The starting design is a 67-residue minibinder with three helices. Its long, mostly hydrophobic first helix lies between the strands and helices of the target, carbon monoxide dehydrogenase subunit G from Deinococcus, while the other two add contacts alongside.

Target sequence: MKLSYSGQEQVQAPPAAVWAFVQDPERVARCLPDVQEVVVKDQTHLEATVQVGVGMVRGKFRFKIEVQPDEAQNRVNVKVQGGGLGSVVDMTAGANIVDNGDGTTTLDWTGDATMRGPVATVGGRVLDVQAQKLIQKTFQNMSAQVGASAGTLA

Starting binder sequence: SSFFVAAILNTLYLIIRAALAYLVARRGLREEAERELRANFRRAGINDEEFIEEFLEDMRRQLEEDQ

Structure prediction before any mutation:
Amino acid sequence: MKLSYSGQEQVQAPPAAVWAFVQDPERVARCLPDVQEVVVKDQTHLEATVQVGVGMVRGKFRFKIEVQPDEAQNRVNVKVQGGGLGSVVDMTAGANIVDNGDGTTTLDWTGDATMRGPVATVGGRVLDVQAQKLIQKTFQNMSAQVGASAGTLA
Amino acid sequence: SSFFVAAILNTLYLIIRAALAYLVARRGLREEAERELRANFRRAGINDEEFIEEFLEDMRRQLEEDQ
């Protein structure tokens, strides 16, 4: 299964906050739900293991994550290689970090994912139309969390 | 908070969880699969009830078309 998506998301935080966080891979891994283990290999490489299961079906999914800042281009690129449950996921994504001039940032993002195995077979049936909505909702939710933290009102 | 990478990882997490929920629902355990997928959305920080319900409704439609 192949997924290709793009979009724009407004973050309620200045570009400096977006850039500073890109260089902190441990904080990124801790945002992943059900994470069991995080191994930070270096400033741009980390591995995370998450528990995945429904009812009595239990398993683990392991992600290898590479964050590739490109300061000259005001871009960040990410590669994710995941495996578990007989399936593999390969994803590349990138975003241009655009200063809006008002204390907010726009991310012009793109992403491509390839999935193989049981997750891909079933995911194609469930997520064919809904993957775009899922991606957009996740970005919206995360940008709201960043904005709330920057605003100091919780 | 490197929300771009976190958003990507949370998207992958939810895709995997939705695929698992679909597999379990196909085996006749739809109520359990939906309950767990709702919890997965909330653990990922998505608390928009309307969005969650629309997602689950679309999954139900796919199940009916496949059966």

All structures and binding outcomes here come from computational prediction, and none has been measured.

Round 1 combines I15L, R43Y and F55E. The binder's Ile15 touches target Met115 and Leu127, Arg43 pairs with target Asp34, and Phe55 rests on target Leu127, Gln130 and Leu134. Predicted binding is reduced, and the variant cannot be placed reliably. Putting glutamate against leucines is one plausible cost.

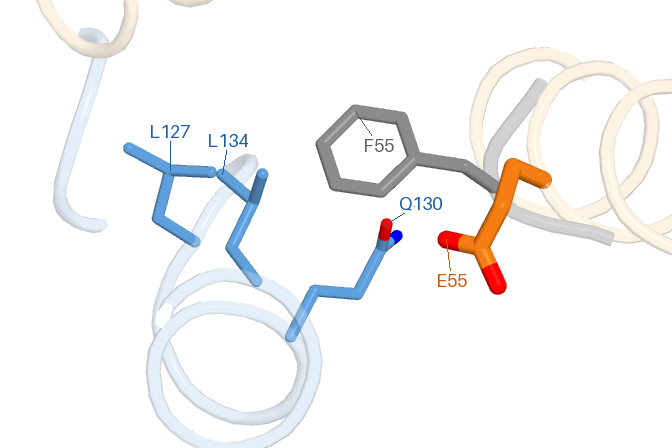
F55E near target Leu127, Gln130 and Leu134, with the variant overlaid on the earlier pose (old side chain gray, new orange, target residues blue). Each close-up shows one of several predicted models, with close polar atoms joined by dashes; the text counts only contacts that most of the models share.

In round 2, A18I replaces an alanine grazing target Val126 and Leu127, and D58N an aspartate against target Gln130. Predicted binding is unchanged, so the starting design stays. Ile18 reaches Leu127 and Asn58 keeps Gln130, apparently to little effect.

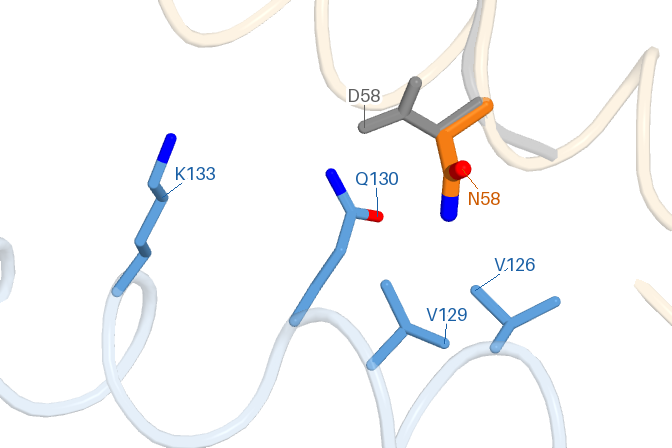
D58N with target Val126, Gln130 and Lys133.

Round 3 tries N10A, F55G and M59N, where the original residues meet target Met142, the Leu127/Leu134 patch and Val126, respectively. The result is a poorer predicted binder with an uncertain pose. Packing surface is probably lost, and glycine may also loosen the third helix.

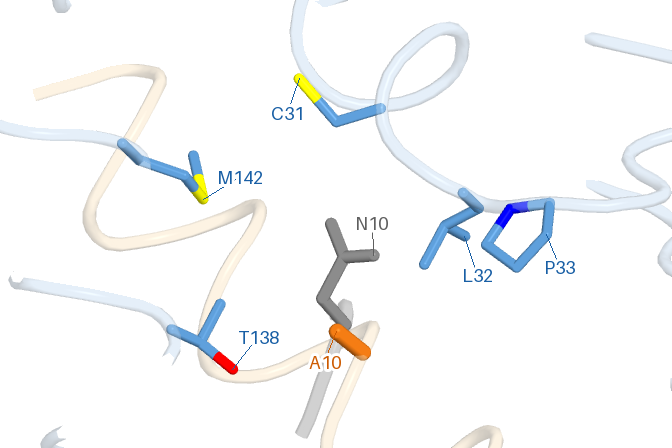
N10A with target Cys31, Thr138 and Met142.

Round 4 brings A7L, E36R and F55E. The binder's Ala7 faces target Thr138, Phe139 and Met142, Glu36 touches target Val54, and Phe55 covers the leucine patch. Together they are predicted to weaken binding, leaving no dependable pose. Losing Phe55 is a recurring suspect, though never tested alone.

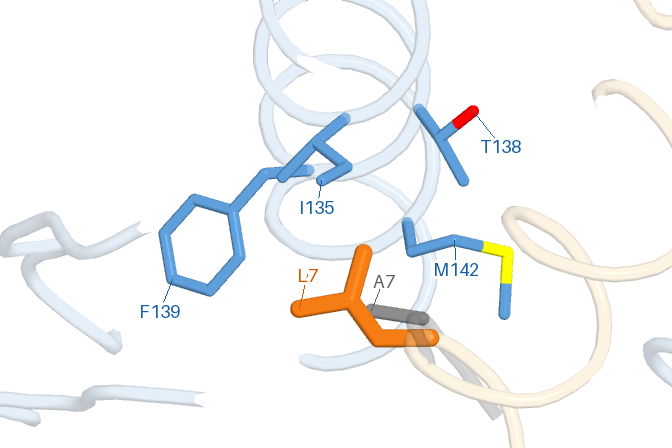
A7L with target Thr138, Phe139 and Met142.

Round 5 makes L9F, T11F and D48W. The binder's Leu9 sits against target Leu32, Ile65 and Val80, Thr11 hydrogen-bonds to target Thr138, and Asp48 pairs with target Lys137. Predicted binding is reduced and the placement is unclear. The rings may crowd the interface while removing polar partners.

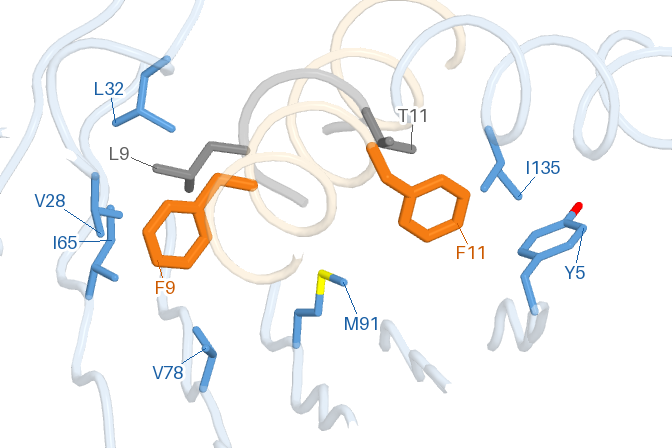
L9F and T11F with target Leu32, Ile65, Met91 and Ile135.

Round 6 introduces A7V, I16K and F51V. The binder's Ala7 lies by target Phe139, Ile16 against target Phe61 and Phe63, and Phe51 along target Lys133, Leu134 and Lys137. This is a much poorer predicted binder, without a trustworthy pose. Burying lysine beside phenylalanines could be especially costly.

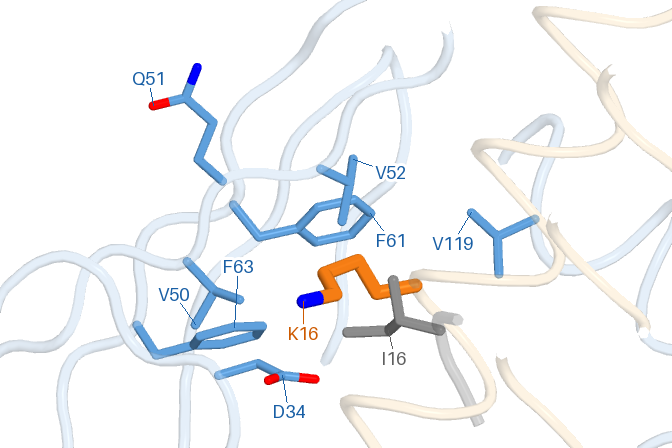
I16K with target Val52, Phe61 and Phe63.

In round 7, F4R replaces a ring nestled among target Val76, Val78, Trp109 and Phe139, while D58W replaces the aspartate on target Gln130. Predicted binding is reduced, and no clear pose emerges. That oily pocket seems a poor home for arginine's charge.

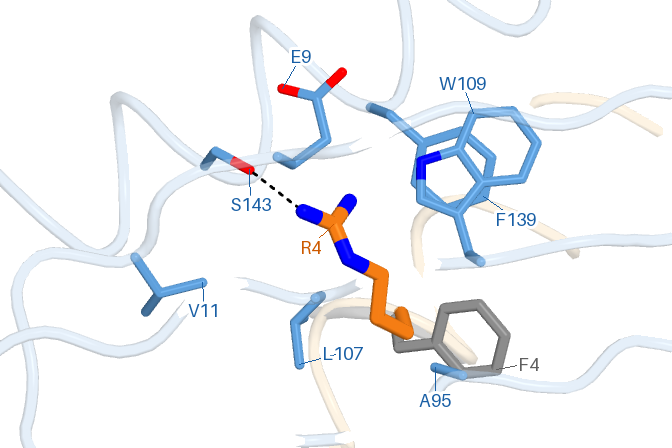
F4R with target Ala95, Trp109 and Phe139.

Round 8 pairs L20E with V24T. The binder's Leu20 touches target Val52 and Leu85, and Val24 touches target Val54. Predicted binding holds steady, and neither substitution is kept. Glu20 hydrogen-bonds to the target's Gly53 backbone, perhaps offsetting lost packing as Thr24 only brushes Val54.

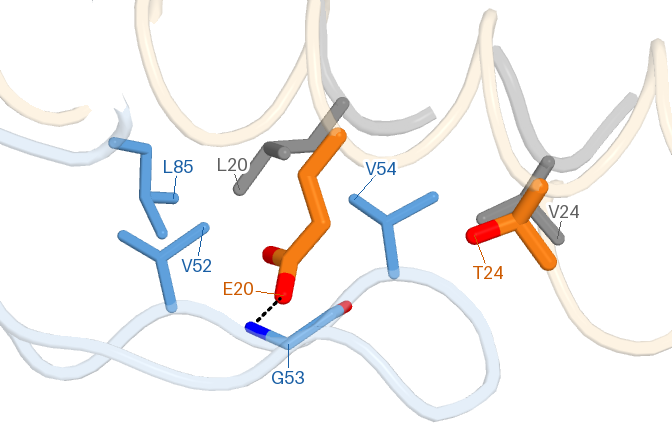
L20E and V24T with target Val52, Gly53, Val54 and Leu85.

Round 9 tests S2W, at a serine against target Phe21 and Val28, and D66W, at an aspartate paired with target Arg125. The variant is neither a better nor a poorer predicted binder. Trp2 reaches target Val22, Pro25 and Leu46, but the Arg125 salt bridge disappears, so gains and losses may cancel.

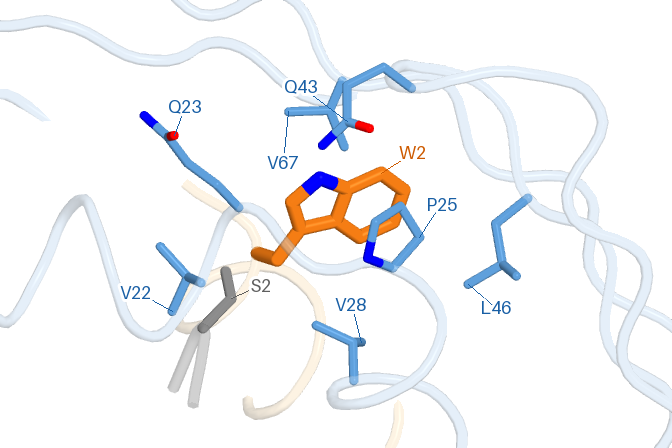
S2W with target Val22, Pro25, Val28 and Leu46.

Round 10 applies L20R, L23V and A33G. The binder's Leu20 meets target Val52 and Leu85, Leu23 meets target Val122, and Ala33 skims target Val54. These are predicted to weaken binding. With the pose unresolved, contacts cannot explain why, although glycine often destabilizes helices.

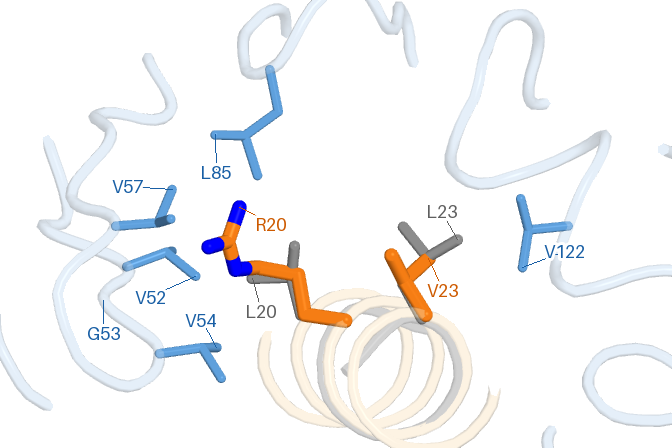
L20R and L23V with target Val52, Leu85 and Val122.

Round 11 combines S1L, I16L and Y22K, whose original residues touch target Phe21, Phe61/Phe63 and Val122/Val126, respectively. Predicted binding is unchanged, leaving the starting design as the best design so far. Leu1 and Lys22 hydrogen-bond to the target's backbone, and Leu16 contacts target Phe61 and Val119, presumably preserving the hydrophobic fit.

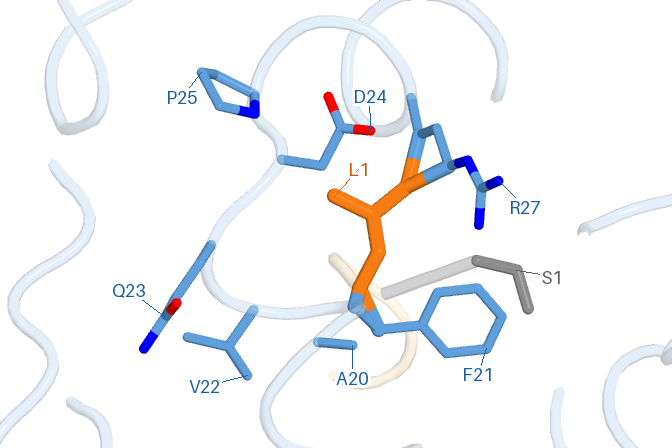
S1L with target Phe21 and Val22, the old binder overlaid on the new pose.

Round 12 makes L12F, F51L and F55W. The binder's Leu12 fits among target Phe63, Val80 and Met91, while both phenylalanines rest on target Leu134. Out comes a poorer predicted binder with no settled pose. All three positions remain hydrophobic, suggesting that shape matters too.

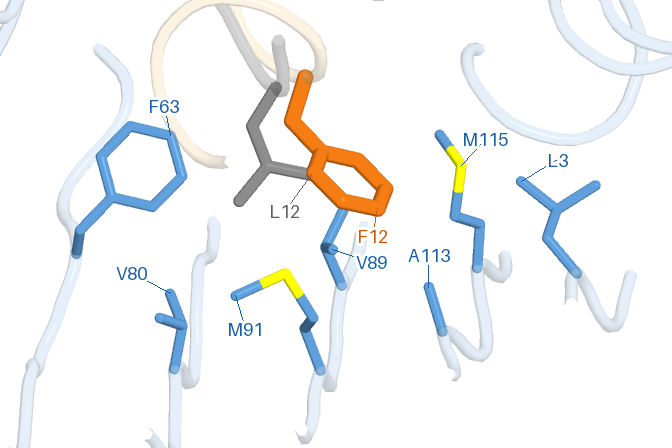
L12F with target Phe63, Val80 and Met91.

In round 13, V5T alters a valine against target Val28, Val67 and Val78, and L14V a leucine on target Leu134. Predicted binding is reduced, and the pose is doubtful. A buried hydroxyl or a shorter reach could be responsible.

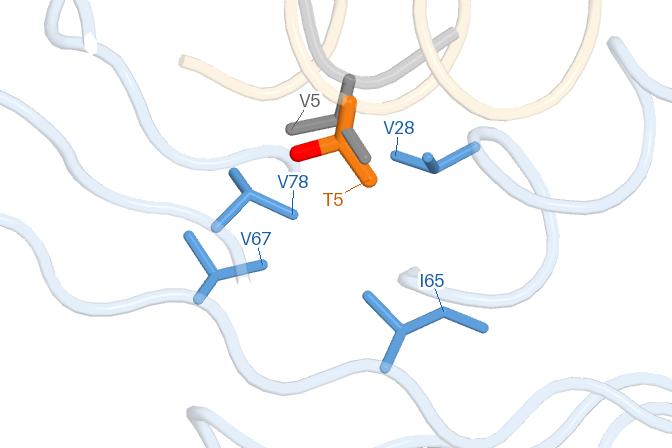
V5T with target Val28, Val67 and Val78.

Round 14 tries N10Q, A18L and L23R. The binder's Asn10 touches target Met142, Ala18 grazes target Val126 and Leu127, and Leu23 meets target Val122. Predicted binding is improved, making this the best design so far. Gln10 adds a hydrogen bond to the target's Cys31 backbone, probably thanks to its extra length. Leu18 lies against target Leu127 and Gln130, and Arg23 retains Val122.

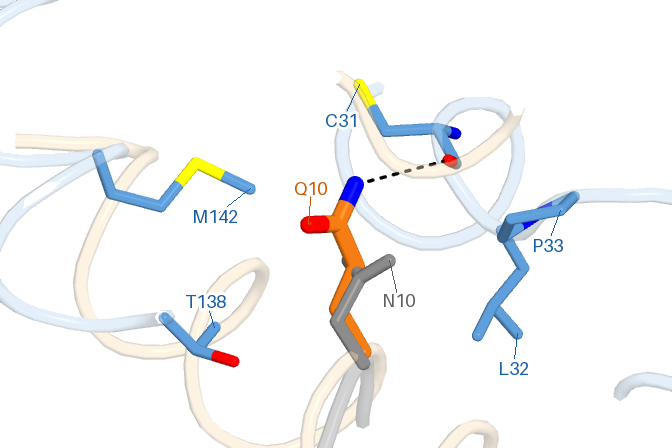
N10Q with target Cys31 and Met142.

Round 15 uses L18A and R23L to reverse the substitutions facing target Leu127 and Val122, and adds L29Y at a loop residue with no lasting target contact. Predicted binding is unchanged, so the round 14 design stays. Ala18 loses its contacts, Leu23 keeps Val122, and Tyr29 gains nothing. This points to Gln10 as the main source of the previous gain.

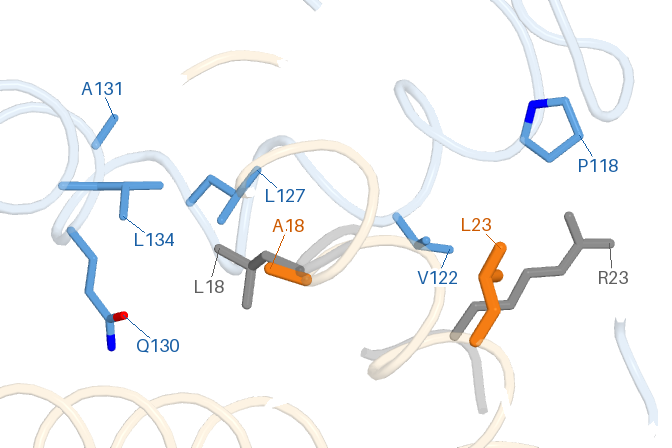
R23L and L18A with target Val122, Leu127 and Gln130.

Round 16 pairs R17H with R43P. The binder's Arg17 hydrogen-bonds to the backbone of target Gln51 and Gly53, while Arg43 touches target Pro33 and pairs with Asp34. The variant is a much better predicted binder, and both substitutions carry forward. His17 keeps the Gly53 bond and lies against target Val52, and Pro43 stays on Pro33 without the salt bridge. Compact histidine may fit better, or proline may stiffen the binder's loop; their contributions cannot be separated.

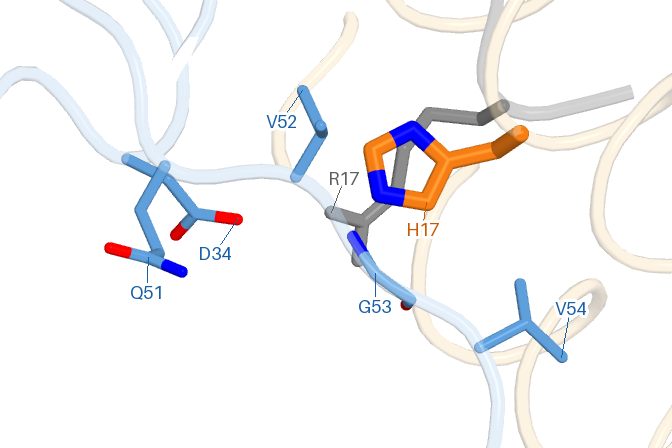
R17H with target Gln51, Val52 and Gly53.

Round 17 introduces L14R, A19R and D58R. In the best design so far, Leu14 touches target Leu134, Ala19 touches target Val119, and Asp58 pairs with target Lys133. Predicted binding is sharply reduced. Arg19 gains a salt bridge to target Asp128, but Arg14 brings charge against Leu134, Arg58 likely repels Lys133, and the binder's Leu18 loses its hold on target Leu127 and Gln130.

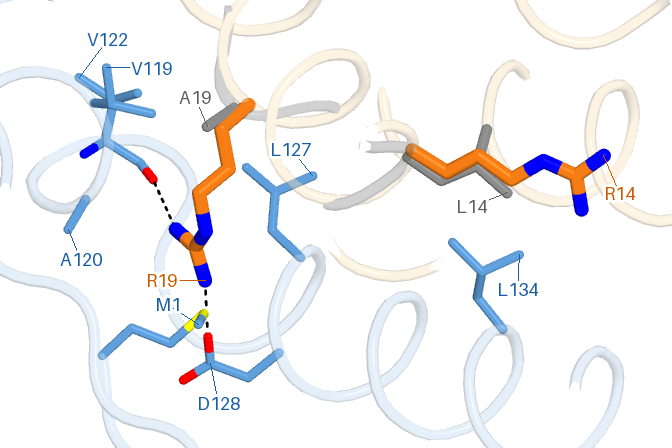
A19R and L14R with target Val119, Asp128 and Leu134.

Round 18 combines S2N, A7F and L29Y. The binder's Ser2 now contacts target Phe21 and Arg27, Ala7 touches target Met142, and Leu29 has no regular partner. The set is predicted to strengthen binding, and all three are kept. Asn2 hydrogen-bonds to the backbone of target Val22, Gln23 and Asp24. Phe7 spans target Met91, Ala93, Thr138, Phe139 and Met142, apparently filling space alanine left open. Either could explain the gain, whereas Tyr29 remains clear of the target.

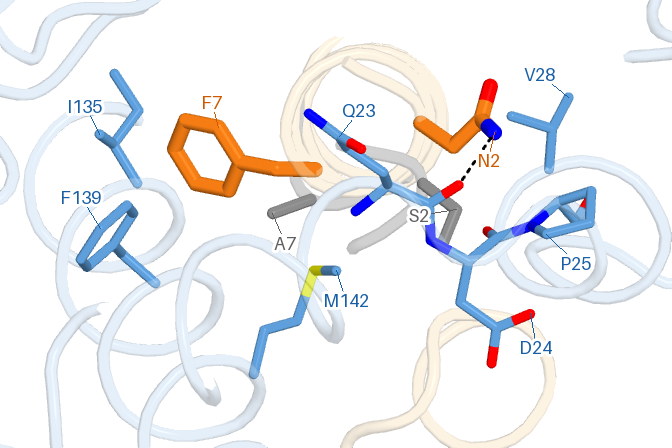
S2N and A7F with target Gln23, Asp24, Phe139 and Met142.

Round 19 makes S1Q and I8M. The binder's Ser1 hydrogen-bonds to the target's Val22 backbone, and Ile8 rests on target Val78, Val80, Met91, Thr92 and Ala93. Predicted binding is greatly reduced. Gln1 loses that bond and touches target Pro25 instead. Met8 keeps isoleucine's partners, but the binder's Phe4, Ala6 and Phe7 lose contacts, hinting at a shifted helix.

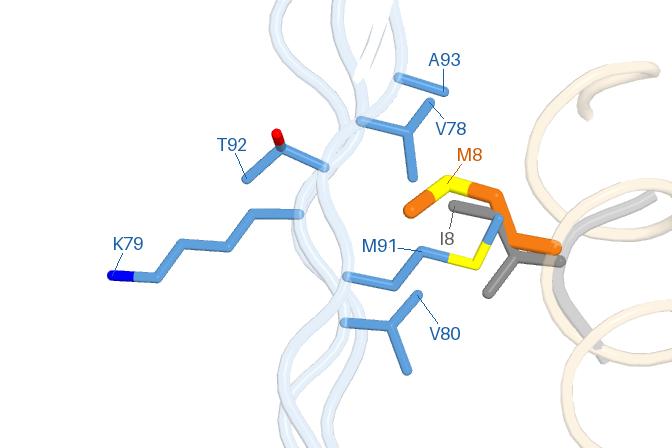
I8M with target Val78, Val80, Met91 and Ala93.

The best design overall comes from round 18 and carries S2N, A7F, N10Q, R17H, A18L, L23R, L29Y and R43P. It is a far better predicted binder than the start, with a confidently modelled interface.

Final binder sequence: SNFFVAFILQTLYLIIHLALAYRVARRGYREEAERELRANFRPAGINDEEFIEEFLEDMRRQLEEDQ

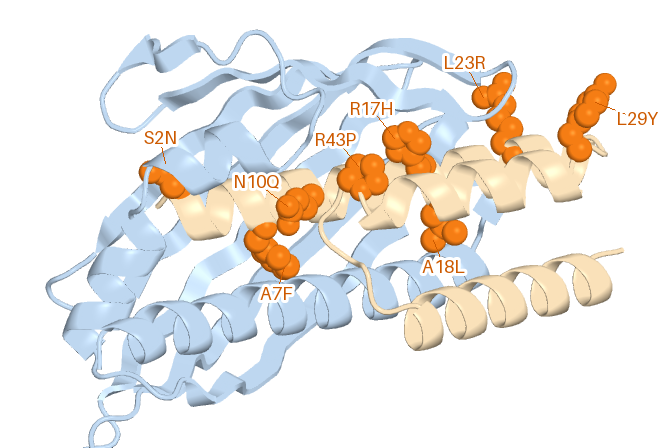
The final complex, with the target pale blue, the binder pale orange and side chains that differ from the start as orange spheres.

For this target, the predictions favor a long helix with a closely fitted hydrophobic core. The binder's Phe3, Phe4 and Phe7 supply rings around target Phe139, while Val5, Ile8, Leu9, Leu12, Ile15 and Ile16 offer aliphatic side chains to the target's strands. Binder Leu14, Phe51 and Phe55 cover target Leu134.

Polar residues are favored where they can reach the target's backbone: binder Ser1 and Asn2 at target Val22 to Asp24, Gln10 at Cys31, and His17 at Gly53. Compact proline appears to suit binder position 43, and the aspartates at 48 and 58 complement target Lys137 and Lys133.

Since every round combines substitutions, the warnings are inferences. The predictions argue against charge at binder positions 4, 14, 16 and 55, a positive residue facing target Lys133, and extra bulk at already filled positions such as 9 and 12. They also give no reason to chase contacts for their own sake, since even a new salt bridge can accompany much weaker predicted binding.